# Editing a nanobody against a Microbacterium Activator of Hsp90 ATPase-like protein

The target was an Activator of Hsp90 ATPase-like protein from Microbacterium, possibly a single domain of it: MPFRNAATLQAWLEEFLASGDHAGFAGTVRVIPQDGADGADTGLVGVKFERLSTTTAIRPEQPGSARWLVSFEPRDTPVSMPPEQVSALAEDLTYVARLCRFLEQKSAQYLEGDQP

The starting binder was a 119-residue nanobody: QVQLQESGGGLVQAGGSLRLSCAASGFTVGGFFDGWYRQAPGKEREFVAWILFGEFTNYADSVKGRFTISRDNAKNTVYLQMNSLKPEDTAVYYCARLTLDDFDVNRYWGQGTQVTVSS

The predicted pose of the binder on its target:
Amino acid sequence: MPFRNAATLQAWLEEFLASGDHAGFAGTVRVIPQDGADGADTGLVGVKFERLSTTTAIRPEQPGSARWLVSFEPRDTPVSMPPEQVSALAEDLTYVARLCRFLEQKSAQYLEGDQP
Amino acid sequence: QVQLQESGGGLVQAGGSLRLSCAASGFTVGGFFDGWYRQAPGKEREFVAWILFGEFTNYADSVKGRFTISRDNAKNTVYLQMNSLKPEDTAVYYCARLTLDDFDVNRYWGQGTQVTVSS
Repeated sequence: MPFRNAATLQAWLEEFLASGDHAGFAGTVRVIPQDGADGADTGLVGVKFERLSTTTAIRPEQPGSARWLVSFEPRDTPVSMPPEQVSALAEDLTYVARLCRFLEQKSAQYLEGDQP
Repeated sequence: QVQLQESGGGLVQAGGSLRLSCAASGFTVGGFFDGWYRQAPGKEREFVAWILFGEFTNYADSVKGRFTISRDNAKNTVYLQMNSLKPEDTAVYYCARLTLDDFDVNRYWGQGTQVTVSS
């Protein structure tokens, strides 16, 4: 049975964004569609930071797990920022961490209830 | 412009091994996500394995311990090593790559390669 398919993740993302507690994230957050019949629990959320070119993904630890991880694309070259941009990036990372925790909470609720 | 080409499929006896390859061409930015999916006759396409950033892997429960996904960045090629094959692994196997540019998620599929496992 599908769990965390693209439509489910999109609904969860919209719920997170509508909560209003999350100050404007300067980058982009998007559900990445990875649908499949069996083992459809392959949901993925892509993150692009305005202030950092490193592509980032919020992903389940594994299929069926309610735990989620934030993974960063390996870099070939260093990145350098002035201190104020580092501080702004920290706010963006905090936002990503909050979204990741929200996805964990929704996933745990979904697994307990076997909800659509 | 952008193409994925699978190879390495074929007929194999149960217990045997195959290695699938997915060569990617036309990409200006390396793929951040690569995956293998399969579709048996009369069934929906199902997840087999994915590799994120060429490093982090995940597998469907039905293939864990038997299949290994890997990526060779120099060749821009993704592999699926399939060991201890079973008749239920019979399917057309598709590779997929996702790239993320500034504003879009772009998903590319290969044409598929047949894997047939006889008992």

Residues are numbered sequentially along each chain, not by an antibody scheme, and all edits refer to the binder. Every structure and binding outcome here was computed, and none was measured.

The site spanned several target strands and their adjoining loops. In the starting model, the binder's CDR1 loop placed F32 and F33 among target I32, Q34, L44 and T55. In CDR2, F53 lay across target T55 to A57 and S71 to E73, while CDR3 met target R30 and I32. Each step edited the baseline, meaning the best design up to that point.

Step 1. The W50L edit was classified by the prediction as affinity-reducing. Binder W50, in CDR2, had only grazed target T42, yet with leucine there the nanobody could not be placed reliably. So light a contact does not explain the loss, although the large ring may have supported the binder's own surface. The starting design remained the baseline.

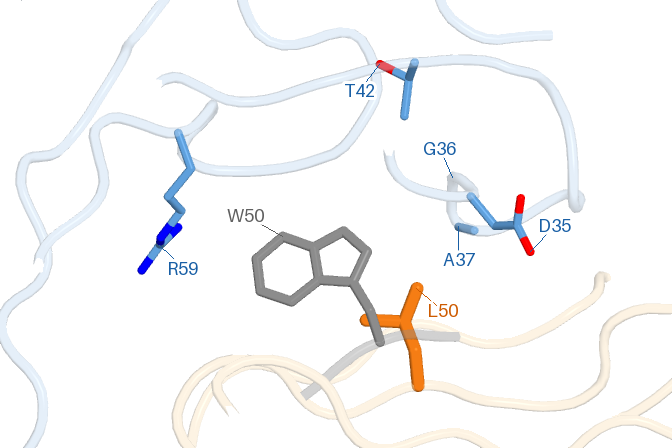
W50L is shown near target T42 and R59, with the old side chain gray, the new one orange and target residues blue. These views use one predicted model apiece and draw its polar contacts as dashes; some don't hold up in repeat predictions, and the text doesn't count them.

Step 2. Binding was examined for the variant with G30P, F56Y and R107Q, and the result was a predicted gain over the baseline. In CDR2, Y56 kept the contact with target S71, gave up R59 and hydrogen-bonded to the F72 backbone, a bond that tyrosine's hydroxyl can supply. In CDR3, Q107 settled against target D35, which arginine had only skimmed. P30 in CDR1 just reached target E73, while binder L98 loosened from target I32. No single edit could be credited, and all three were carried forward.

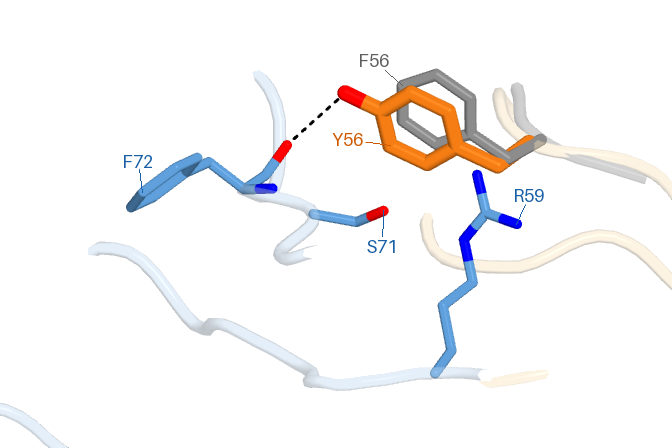
F56Y is shown beside target R59, S71 and F72.

Step 3. For the binder carrying F53N and N58T, modelled association was strongly disfavored relative to the baseline. Binder F53 had covered the target patch around A57 and F72, and binder N58 had hydrogen-bonded to the backbone of target E61. No dependable binding geometry emerged. Trading a broad ring for a small amide plausibly left that patch uncovered, though N58T may have contributed.

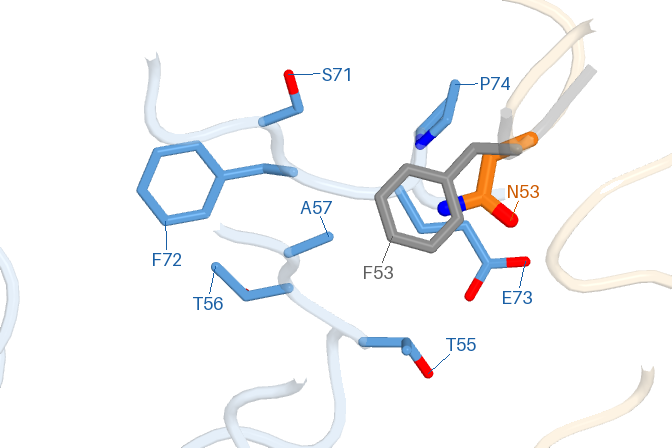
F53N is overlaid on the earlier design's pose, near target T55 to A57 and S71 to P74.

Step 4. In terms of predicted binding, L100W made the binder superior to the baseline. Leucine at this CDR3 position had scarcely reached target I32 and T55. Tryptophan rested on both and extended over R30, G46, V47 and K48. Its flat ring probably suited a surface formed by glycine, nonpolar side chains and the hydrocarbon stems of arginine and lysine. Binder F47 and W50 also gained contact with target A40 and T42, respectively. The edit was kept, although binder D102 lost a salt bridge to target K48 and binder F103 drew back from target T28 and R30.

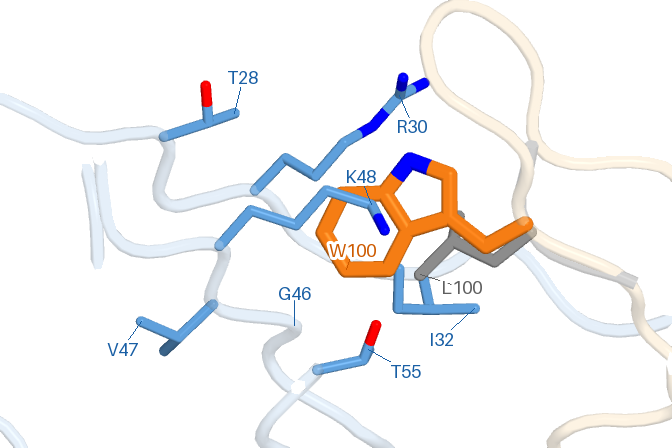
L100W is shown among target R30, I32, G46, V47, K48 and T55.

Step 5. With W100L, F103G and Q107R, predicted affinity decreased sharply. Binder L100 merely brushed target K48 and T55. Binder G103 made a backbone hydrogen bond to target R30, and binder R107 bonded to the target's P33 backbone and formed a salt bridge with D35. These polar contacts apparently could not replace the tryptophan's broad coverage, and the edits were dropped.

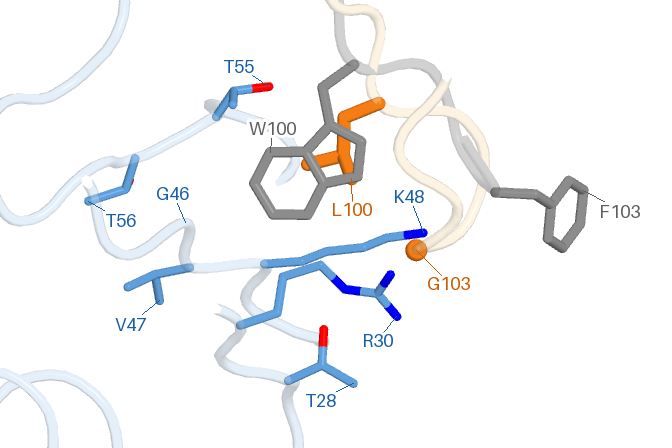
W100L and F103G are shown with target T28, R30, K48 and T55.

Step 6. Applied together, Y56Q and W100Q were predicted to be highly detrimental to binding. Binder Y56 had engaged target S71 and F72, and W100 the patch around target V47. The variant had no trustworthy placement. Glutamine can form hydrogen bonds but lacks a wide aromatic face, so CDR2 and CDR3 may both have lost their footing.

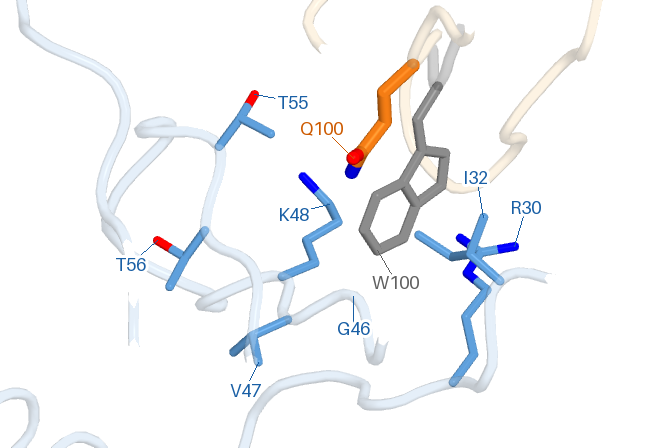
W100Q is shown near target R30, I32 and G46 to K48.

Step 7. The mutant with F32A, L52E and N58H was classified as strongly affinity-reducing in the prediction. In the baseline, binder F32 leaned on target I32 and L44, L52 on target A57, and N58 on target Q62 and P63. The new complex was too uncertain to read. Removing a ring and putting a charge against alanine were both plausible costs, but neither was isolated.

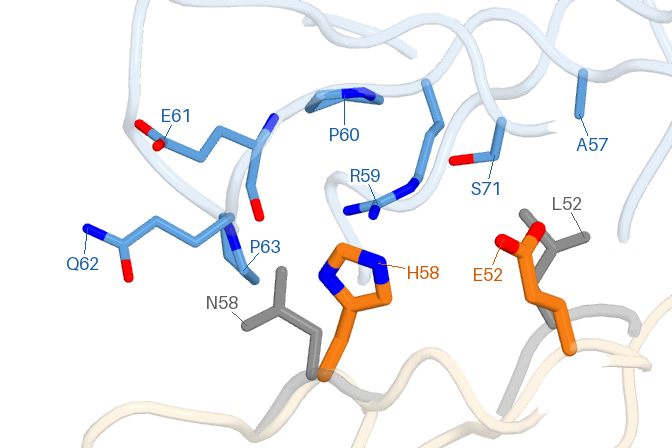
N58H and L52E are overlaid on the earlier design's pose, beside target A57 and R59 to P63.

Step 8. For the W50S and F53L variant, the computed result was a large loss of binding relative to the baseline. Binder W50 by then lay against target T42 and R59, and F53 still covered its original patch. With both shortened, the nanobody found no convincing position. Leucine preserved the nonpolar character of position 53, but that did not suffice alongside serine at 50.

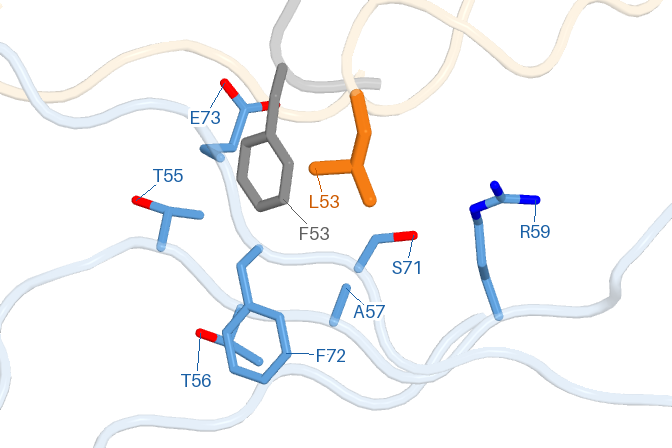
F53L is shown with target T55 to A57 and S71 to E73.

Step 9. With W50Y, F53Y and W100E, predicted association was heavily disfavored, and no reliable arrangement of the complex emerged. The CDR2 edits retained aromatic rings, whereas E100 put a charge where tryptophan had covered target I32 and V47. That was the most drastic chemical change, but the tyrosines could not be cleared of blame.

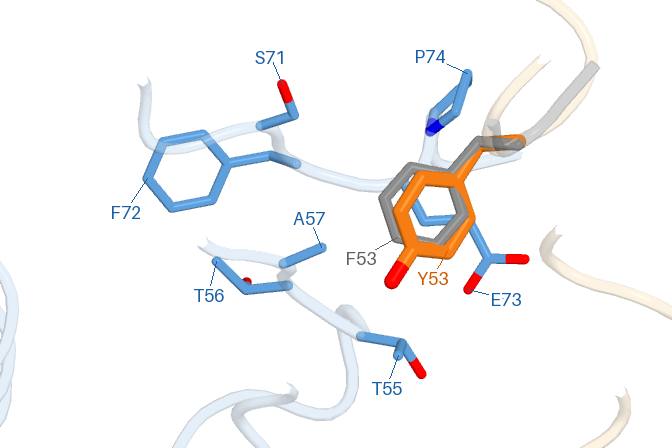
F53Y is overlaid on the earlier design's pose, near target A57, S71, F72 and E73.

Step 10. In modelled binding, F33L, W100L and Q107R made the binder inferior to the baseline. L33 in CDR1 preserved the contacts with target Q34 and L44. Binder L100, however, held only target I32, and binder V105 came away from target R30 and I32. R107 bonded to the backbone of target P33 in place of D35. The lost contacts pointed to CDR3 as the likelier cause.

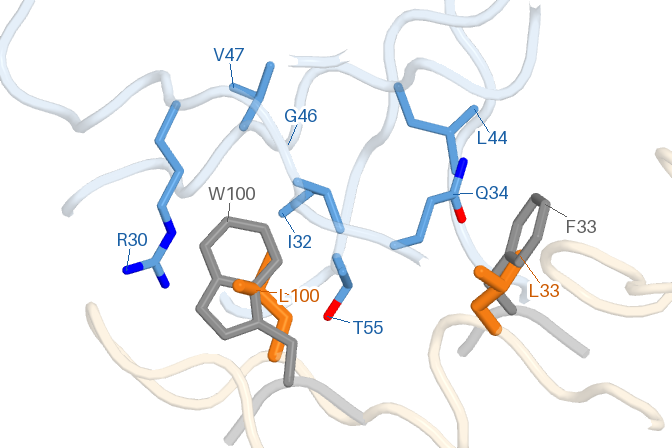
W100L and F33L are shown among target I32, Q34, L44 and V47.

Step 11. The predicted affinity of the W100L, F103D and Q107R variant decreased greatly. Binder D103 gained a salt bridge to target K48 and a backbone hydrogen bond to R30. Meanwhile, L100 only skimmed target R30 and T55, R107 again bonded to target P33, and binder Y56 lost its bond to target F72. Any benefit from the new charge pair seemed outweighed by the accompanying losses.

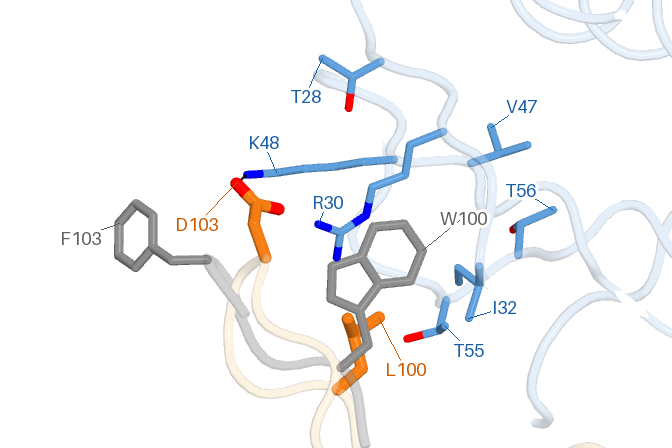
W100L and F103D are shown with target R30, K48 and T55.

Step 12. Applied to this binder, F53A, W100N and Q107H were predicted to be severely detrimental to binding. They removed the rings covering the target's A57 and V47 patches, along with the glutamine bonded to target D35. The variant could not be positioned with confidence, plausibly because so much contact surface had gone. The design from step 4 remained the baseline.

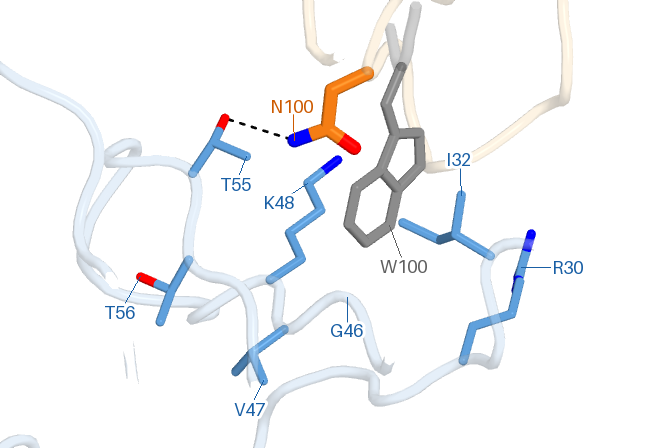
W100N is shown beside target R30, I32, V47 and K48.

Step 13. The combination of F33L, G54D and V105L was classified by the prediction as affinity-enhancing. Glycine at CDR2 position 54 had made no lasting contact, but aspartate formed a salt bridge with target R59 and a hydrogen bond to S71, both natural partners for a carboxylate. L105 in CDR3 kept target R30 and exchanged I32 for P33, while binder L33 touched target Q34 and L44 only lightly. The whole nanobody shifted, bringing its W50 onto target L44 and taking F53 off target T55. D54 was an attractive but unproven explanation, and all three edits entered the baseline.

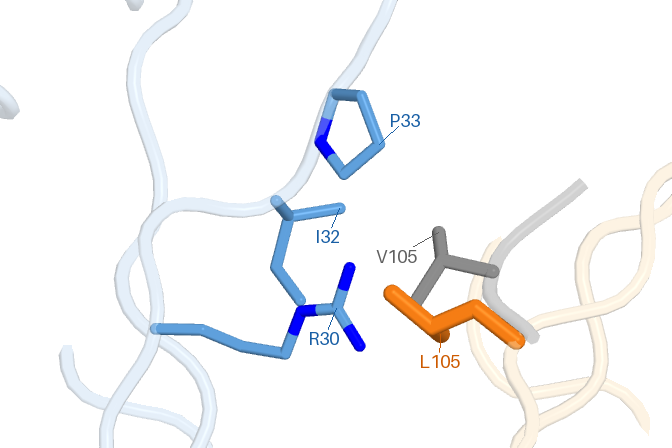
V105L is shown with target R30, I32 and P33.

Step 14. When binding was examined for L98V with F103D, the result was a large predicted gain. In CDR3, L98 had only grazed target I32, whereas the shorter, branched valine fitted against I32 and P33. Binder F103 had made only glancing contact, but D103 paired with target K48 and made a backbone hydrogen bond to R30. The same bonds had appeared in step 11, without W100, suggesting that they needed a supportive interface around them. Binder F32 also gained target G46 and T56, and L33 reached target I32 as W100 left it. Both edits were kept.

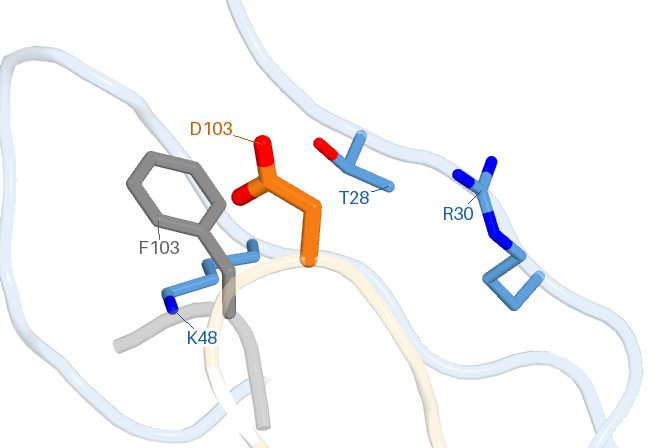
F103D is shown beside target T28, R30 and K48.

Step 15. For the binder carrying V98L and Q107R, computed association was strongly disfavored. L98 retained target I32 but lost P33. R107 formed a salt bridge with target D35, giving up glutamine's bond to that residue's backbone and its contacts with P33 and Q34. Binder L33 also left target I32 and L44. A close fit along this loop seemed to matter more than an added charge pair, and the baseline stood.

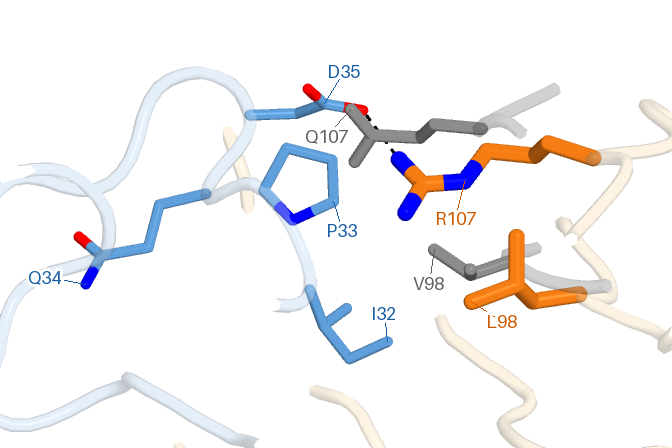
Q107R and V98L are shown along target I32 to D35.

Step 16. In terms of predicted binding, F53K, D102Y and D103T made the binder far inferior to the baseline. The edits replaced the CDR2 ring and both CDR3 residues that had bonded to target K48, D102 through a backbone hydrogen bond and D103 through its charge. With no credible placement for the variant, the loss could not be apportioned.

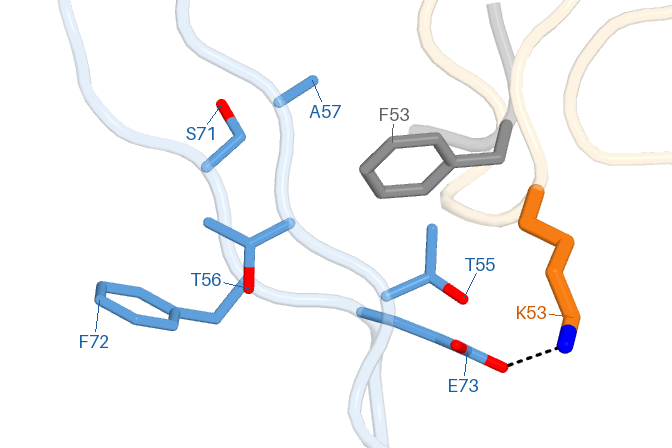
F53K is shown near target T55 to A57 and S71 to E73.

Step 17. With F32L, F53R and Y56M, predicted affinity decreased. Binder R53 formed a salt bridge with target E73 but abandoned T55 to A57 and S71. Binder L32 lost target G46 and T56, and M56 lost target L44 and P60, which tyrosine had by then reached. Each replacement covered less than the ring before it, which probably outweighed the salt bridge. None was kept.

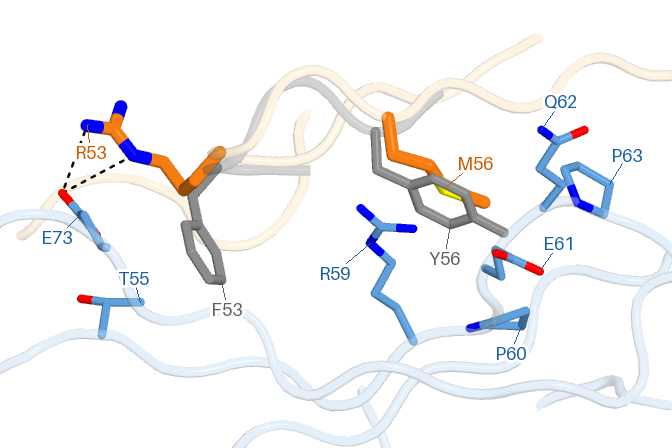
Y56M and F53R are shown with target R59, Q62, P63 and E73.

The best design came from step 14 and carried G30P, F33L, G54D, F56Y, L98V, L100W, F103D, V105L and R107Q. Its interface was modelled with confidence, and it was predicted to bind far better than the start.

Its sequence was: QVQLQESGGGLVQAGGSLRLSCAASGFTVPGFLDGWYRQAPGKEREFVAWILFDEYTNYADSVKGRFTISRDNAKNTVYLQMNSLKPEDTAVYYCARVTWDDDDLNQYWGQGTQVTVSS

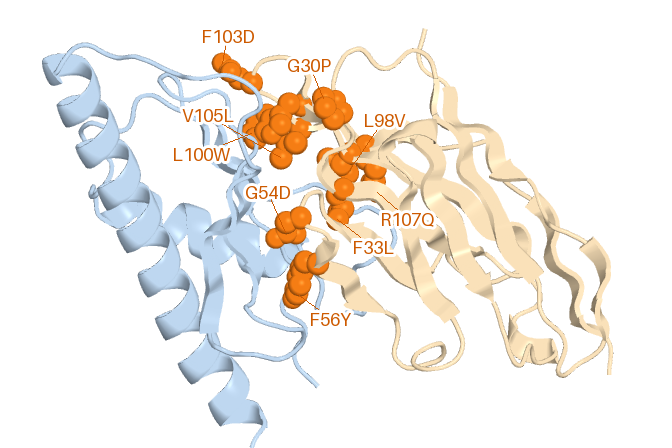
The final complex is shown with the target pale blue, the binder pale orange and side chains that differ from the start as orange spheres.

For this target, the predictions favored broad aromatic side chains at the heart of the interface. Single edits supported tryptophan over leucine at binder position 100, against target R30 and G46 to K48, and at position 50, which ended beside target Q34, T42 and L44. Every variant replacing binder F53 fared worse, though each carried other edits. Binder F32 and Y56 extended the aromatic coverage.

Around those rings, combined edits favored aspartates at binder positions 54 and 103, facing target R59 and K48. They also favored compact V98, nonpolar L105 and neutral, polar Q107 along the target's I32 to D35 loop. The predictions argued against shrinking the main aromatic anchors, replacing them with polar or charged residues, or accepting a salt bridge at the expense of close fit, as the variants with binder R53 or R107 appeared to do.